The target was a DUF2642 domain-containing protein from Paenibacillaceae, possibly a single domain of it: MNFSQALAAFIGRKIEAFLTNQFVQGTLLGVGDGFFTVQVPNPSYTSPTIQVTVFIQNVEFVRILAA

The starting binder was a nanobody (VHH): EVQLVESGGGLVQPGGSLRLSCAASGRLSGIIYMAWYRQAPGKGRELVAGISSGGSTDYADSVKGRFTISRDNAKNTLYLQMNSLRPEDTAVYYCVALKIYPGSDPSVPVELYLYWGQGTLVTVSS

A model of the two together, with the target as the first chain:
Amino acid sequence: MNFSQALAAFIGRKIEAFLTNQFVQGTLLGVGDGFFTVQVPNPSYTSPTIQVTVFIQNVEFVRILAA
Amino acid sequence: EVQLVESGGGLVQPGGSLRLSCAASGRLSGIIYMAWYRQAPGKGRELVAGISSGGSTDYADSVKGRFTISRDNAKNTLYLQMNSLRPEDTAVYYCVALKIYPGSDPSVPVELYLYWGQGTLVTVSS
């Protein structure tokens, strides 16, 4: 099981990604080569959510929240 | 908690070979995947090769047939054999380990930690 496969098992789950200098919380949308994407609430009134791309090189750890 | 130290980088001519090593130490139980990433000047880090705890391997298309990842579990050491090296393989090569933890409480059943080494430079030039 590689990193993408390990994380892909949790697509659709709420996650918390702890990066070197920031924190991203939202729904895991997908994984790619060296990155994953998270649906995060958008403070703008033009769209309820935005998609944030998280590069694995910046990740210290990820918490998978209970459903 | 997990420490990774790379070695074996250096200067090599096109067509040459190098073998990289990554010594793992610390609390190693729970590592489910190890990999080599590389970062060329002015570019992001990219996966080169990975190996799961079960022995399954994956490779970037650009290195298939030239590079071989392997692991010696008795020595806790990850290897990357690099053959038929090209100038475009020039990069800092990083060892990475993915460790899975059971979560600290029922609301967080799983935690996934990434550990990175400091990197070793490979330069392919005539």

Residues are numbered sequentially along each chain, not by an antibody scheme. The site combined a target strand, Glu60 to Leu65, with a helical surface bearing Phe3, Ala6, Leu7 and Phe10. The binder's third complementarity-determining region (CDR3) ran along the strand, pairing with it through backbone hydrogen bonds. CDR1 and CDR2 met the target's N-terminus, while framework residues Arg45 and Trp116 lay against target Gln57.

The structures were all computed rather than measured, so every effect on binding should be read as a prediction. Each variant was compared with the parent sequence, meaning the best design up to that point.

## Variant 1: Asp58→Arg

In CDR2, Asp58→Arg was predicted to be strongly deleterious. The aspartate had only grazed target Asn2, and the variant could not be placed reliably on the target. Reversing the charge or lengthening the side chain may have been responsible, but so faint a contact did not explain so large an effect.

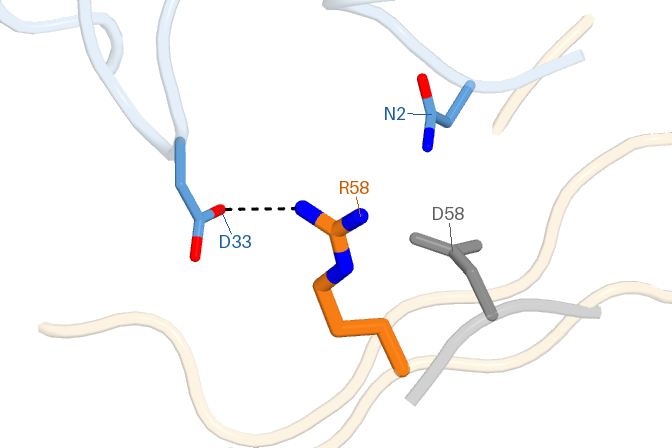
Binder Asp58→Arg is shown near target Asn2 and Asp33, with the old side chain in gray, the new one in orange and target residues in blue. The close-ups each come from a single predicted structure, whose polar contacts are dashed; the description keeps to bonds found in a majority of the models.

## Variant 2: Val110→His

The CDR3 substitution Val110→His was predicted to be highly deleterious. Valine had packed against target Phe10 and Ile64 while its backbone bonded to that of Ile64. Histidine gave no dependable model of the complex, plausibly because a polar ring suited this hydrophobic patch poorly.

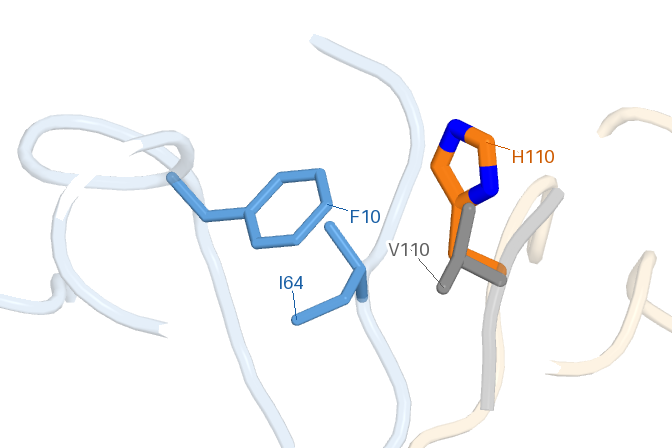
Binder Val110→His is shown with target Phe10 and Ile64.

## Variant 3: Leu114→Arg

A strongly deleterious effect was predicted for Leu114→Arg, late in CDR3. Leucine had rested on target Phe3 and Val59 and made a backbone hydrogen bond with Glu60. The variant's binding geometry was uncertain. Burying a charge among nonpolar groups is costly, which offered a likely explanation.

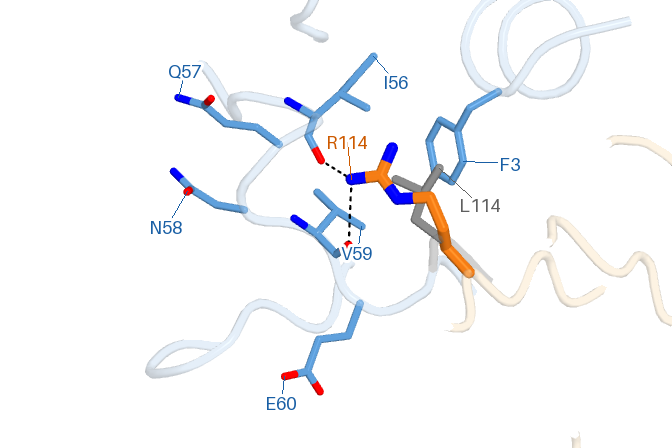
Binder Leu114→Arg appears beside target Phe3, Val59 and Glu60.

## Variant 4: Val108→Thr

Val108→Thr, in CDR3, was predicted to be deleterious. Valine had leaned on target Arg63, whereas threonine yielded no trustworthy arrangement. The two side chains have nearly the same shape, so the exchange of a methyl for a hydroxyl probably mattered. Although arginine ends in a charge, its hydrocarbon stem can serve as a nonpolar packing surface.

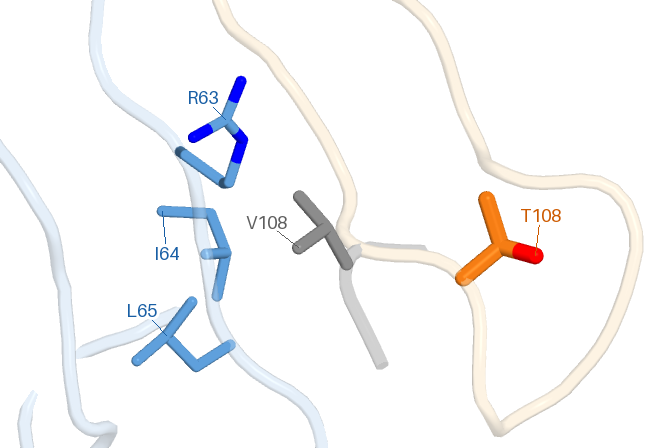
Binder Val108→Thr is drawn with target Arg63, Ile64 and Leu65.

## Variant 5: Leu112→Met

For Leu112→Met in CDR3, the prediction was strongly deleterious. Leucine had linked both parts of the site, touching target Leu7 on the helix and pairing with the backbone of Val62 on the strand. No reliable complex emerged with methionine. Since both residues are hydrophobic, its unbranched, more flexible chain may have been the problem.

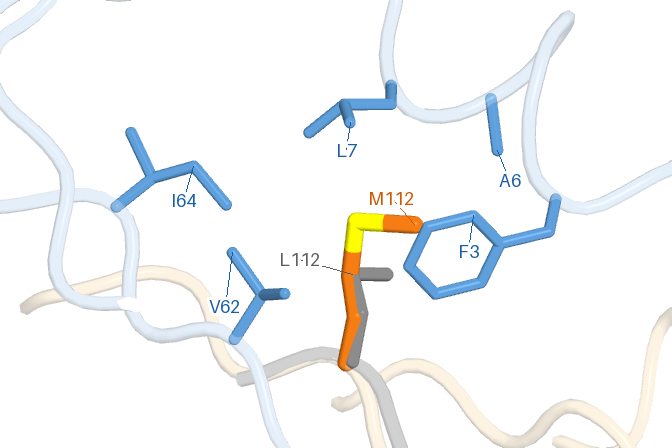
Binder Leu112→Met is shown among target Phe3, Ala6, Leu7, Val62 and Ile64.

## Variant 6: Leu98→Ser

Near the beginning of CDR3, Leu98→Ser was predicted to be deleterious. Leucine had contacted target Phe3, but the variant's model was too uncertain to assign contacts. Small, polar serine presumably could not cover the aromatic ring as well. The starting design therefore remained the parent sequence.

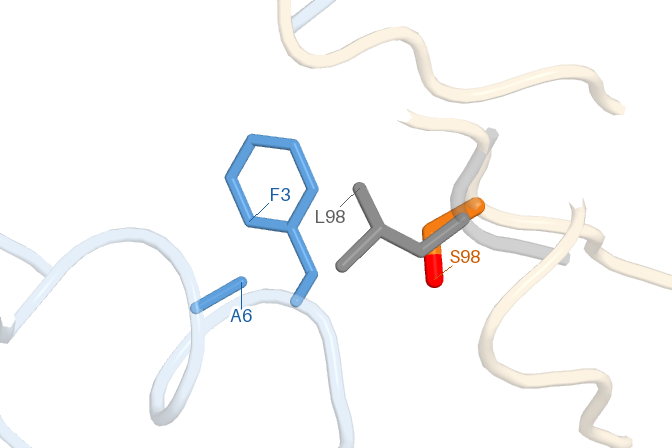
Binder Leu98→Ser appears with target Phe3 and Ala6.

## Variant 7: Pro109→Glu

The CDR3 substitution Pro109→Glu was predicted to be strongly beneficial. Proline had lain against target Leu65 and Ala66. Glutamate instead formed a salt bridge with target Arg13 and a backbone hydrogen bond with Ile64.

Proline lacks an amide hydrogen and restricts backbone geometry, so replacing it may have improved strand pairing while also supplying a complementary charge. This variant could not separate the two contributions. Glu109 was carried forward in the new parent sequence.

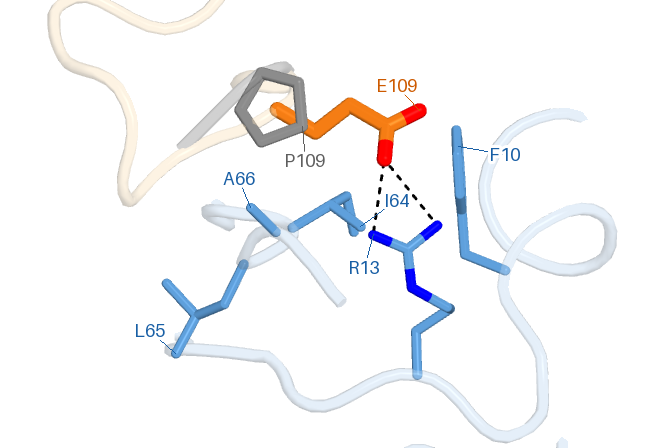
Binder Pro109→Glu is drawn with target Arg13, Ile64, Leu65 and Ala66.

## Variant 8: Val110→Trp

On this background, Val110→Trp was predicted to be deleterious. Tryptophan preserved valine's packing with target Phe10 and Ile64, along with the backbone bond, but binder Leu112 lost the contact it made with target Phe3 in the parent sequence. The large ring may have displaced its neighbor. Together with the histidine result, this suggested that position 110 preferred a compact, nonpolar side chain.

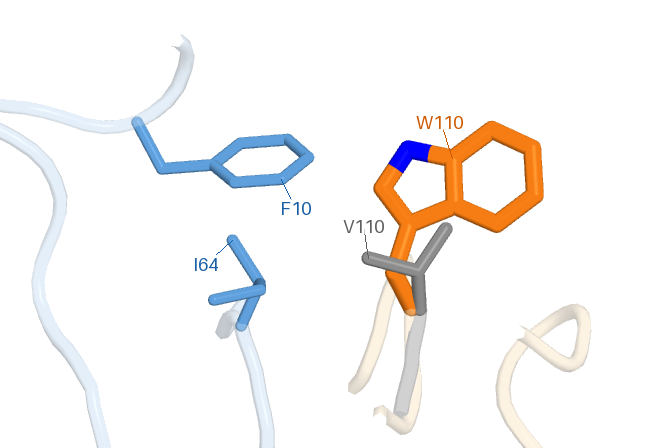
Binder Val110→Trp is shown beside target Phe10 and Ile64.

## Variant 9: Ser107→Gly

A neutral effect was predicted for Ser107→Gly in CDR3. The hydrogen bond to target Ala66 survived, as it required only backbone atoms. Elsewhere, binder Asp105 gained a salt bridge with target Arg63, while binder Val110 lost contact with target Phe10. These changes may have offset each other, and serine was retained.

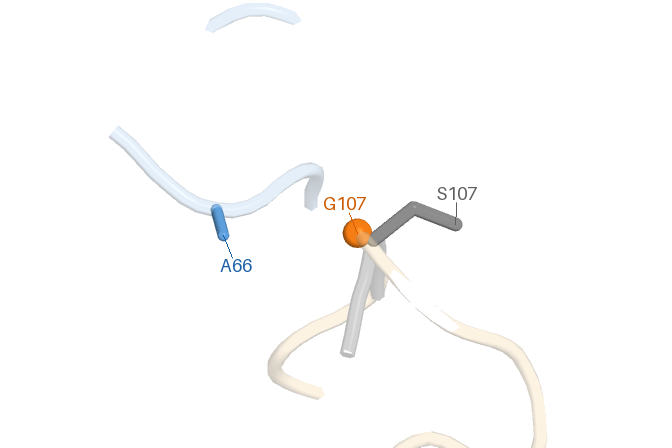
Binder Ser107→Gly appears next to target Ala66.

## Variant 10: Tyr113→His

Tyr113→His, in CDR3, was predicted to be beneficial. Both rings packed against target Phe61, but with histidine present, binder Glu111 also reached that residue. The smaller ring may have left room for its neighbor while preserving an aromatic contact. His113 joined Glu109 in the parent sequence.

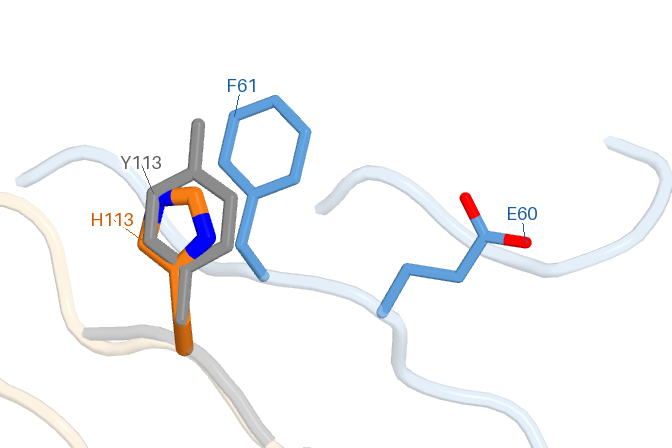
Binder Tyr113→His is shown with target Glu60 and Phe61.

## Variant 11: Leu112→Thr

The prediction for Leu112→Thr was strongly deleterious. Threonine kept the backbone pairing with target Val62 and added a hydrogen bond to that residue's backbone. However, leucine's packing against target Phe3 and Leu7 disappeared, and binder Glu111 no longer touched target Phe61. The added polar bond apparently could not repay the loss of hydrophobic contact.

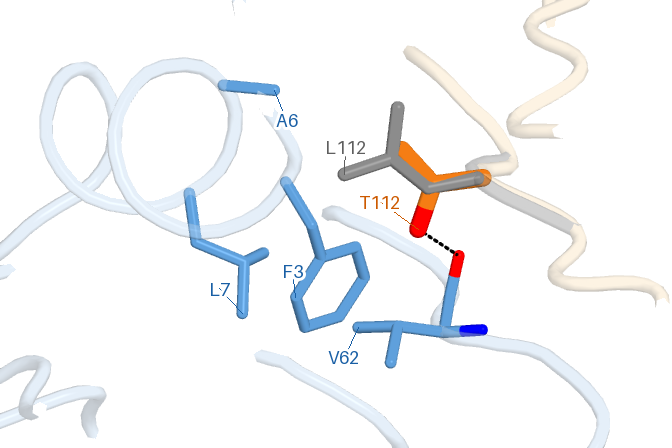
Binder Leu112→Thr is drawn among target Phe3, Ala6, Leu7 and Val62.

## Variant 12: Tyr33→Arg

In CDR1, Tyr33→Arg was predicted to be deleterious. Arginine lay against target Met1 and Asn2, as tyrosine had. The losses occurred elsewhere: binder Asp58 gave up a hydrogen bond to target Asn2, and binder Trp116 parted from target Ile56. Exchanging a rigid ring for a flexible, charged chain may have shifted how the nanobody sat.

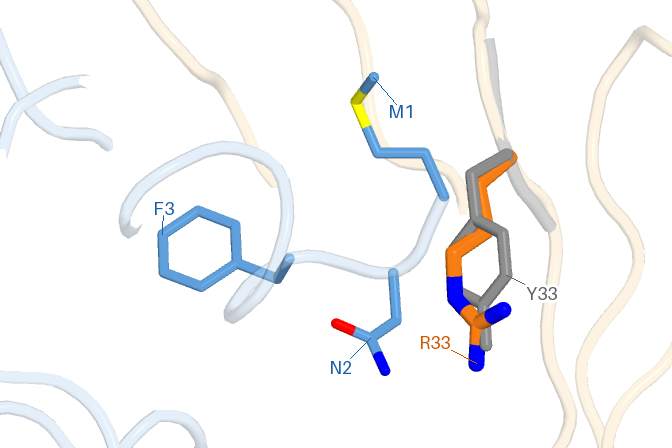
Binder Tyr33→Arg appears with target Met1, Asn2 and Phe3.

## Variant 13: His113→Ile

A deleterious effect was predicted for His113→Ile. Isoleucine still touched target Phe61, but binder Glu111 ceased to do so. The bond from binder Asp58 to target Asn2 and the packing of binder Trp116 against target Ile56 were also lost. A small, flat ring seemed to fit better than a branched aliphatic group, and histidine stayed.

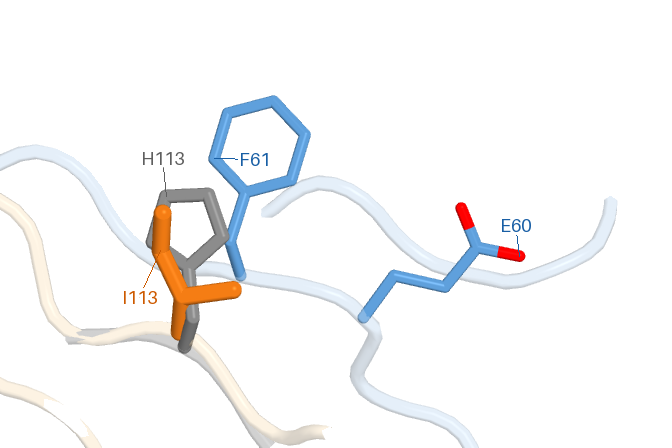
Binder His113→Ile is shown beside target Glu60 and Phe61.

## Variant 14: Leu112→Phe

Leu112→Phe was predicted to be neutral. Phenylalanine maintained the contact with target Phe3 and the backbone bond with Val62, and it traded Leu7 for Ala6, Phe10 and Ile64. Touching more residues brought no clear advantage, so leucine remained. Given the methionine and threonine results, the position seemed to need substantial hydrophobic bulk with a well-defined shape.

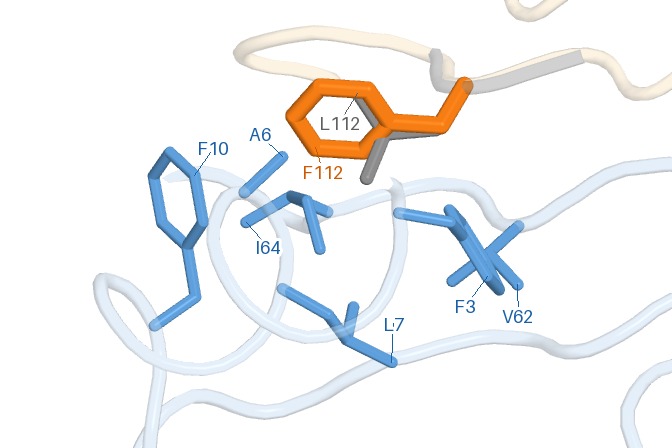
Binder Leu112→Phe is drawn with target Phe3, Ala6, Leu7, Phe10, Val62 and Ile64.

## Variant 15: Ser107→Thr

For Ser107→Thr, the predicted effect was neutral. Threonine made the same backbone hydrogen bond with target Ala66 as serine and glycine had, suggesting that the main chain mattered most here. The parent sequence was unchanged.

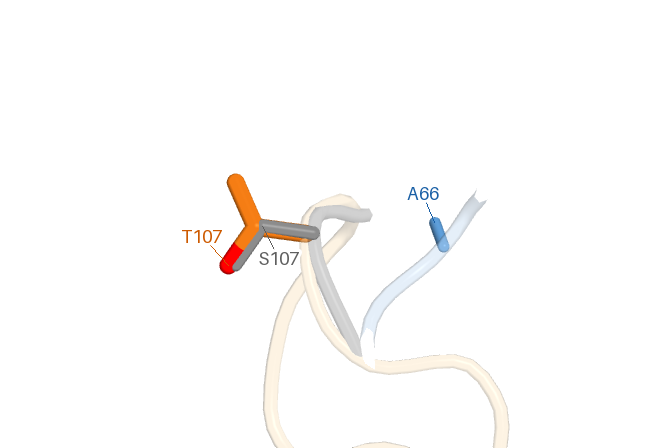
Binder Ser107→Thr is shown next to target Ala66.

## Variant 16: Leu98→Phe

The substitution Leu98→Phe was predicted to be beneficial. Leucine had reached only target Phe3, whereas phenylalanine spread across Asn2, Phe3 and Ala6. Binder Trp116 also gained a hydrogen bond to the backbone of target Val59, although binder Asp58 lost its bond to Asn2. The trend from serine through leucine to phenylalanine suggested that this surface rewarded broader nonpolar coverage. Phe98 entered the parent sequence.

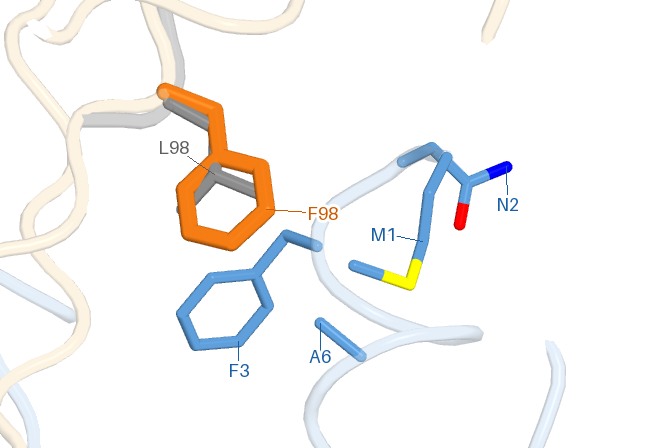
Binder Leu98→Phe appears with target Met1, Asn2, Phe3 and Ala6.

## Variant 17: Val108→Ile

Val108→Ile was predicted to be neutral. Isoleucine rested on target Arg63 just as valine had, and valine was kept. Set beside the threonine result, this implied that nonpolar character mattered more here than a small difference in size.

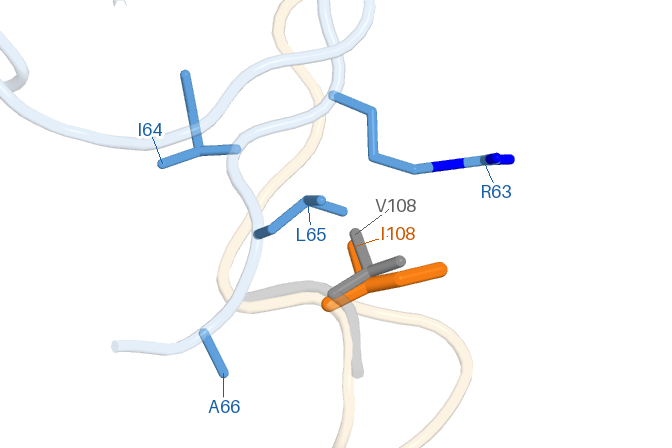
Binder Val108→Ile is drawn with target Arg63, Ile64, Leu65 and Ala66.

## The resulting design

The best design combined Leu98→Phe, Pro109→Glu and Tyr113→His. Its interface was modeled with confidence, and it was predicted to bind far better than the starting nanobody.

Its sequence was: EVQLVESGGGLVQPGGSLRLSCAASGRLSGIIYMAWYRQAPGKGRELVAGISSGGSTDYADSVKGRFTISRDNAKNTLYLQMNSLRPEDTAVYYCVAFKIYPGSDPSVEVELHLYWGQGTLVTVSS

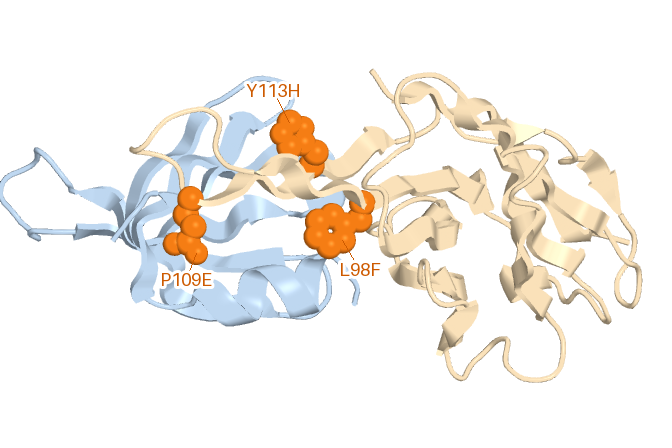
The final complex is shown with the target in pale blue, the binder in pale orange and the side chains that differ from the start as orange spheres.

## What the target wanted from a binder

The predictions favored a CDR3 that paired with the target strand and the adjoining Ala66 through the backbones of binder residues 107, 109, 110, 112 and 114. Hydrophobic side chains then covered the neighboring helical surface: a broad phenylalanine at 98, a compact valine at 110, leucine or phenylalanine at 112, and leucine at 114.

Around that core, the favored binder presented Glu109 and Glu111 to target Arg13 and Arg63, respectively. It placed valine or isoleucine at 108 against target Arg63 and the small ring of His113 against target Phe61, while position 107 accepted each small residue tried. Binder Tyr33 covered the target's N-terminus. Framework Arg45 and Trp116 contacted the region around target Gln57, although they, like Glu111, were never varied.

The predictions argued against the polar or charged replacements tried at binder positions 98, 108, 110, 112 and 114, against arginine at 33 or 58, and against keeping proline at 109. Hydrophobicity alone was not enough, since tryptophan at 110, methionine at 112 and isoleucine at 113 were also disfavored. The preferred side chains matched both the shape and the chemistry of the target surface they faced.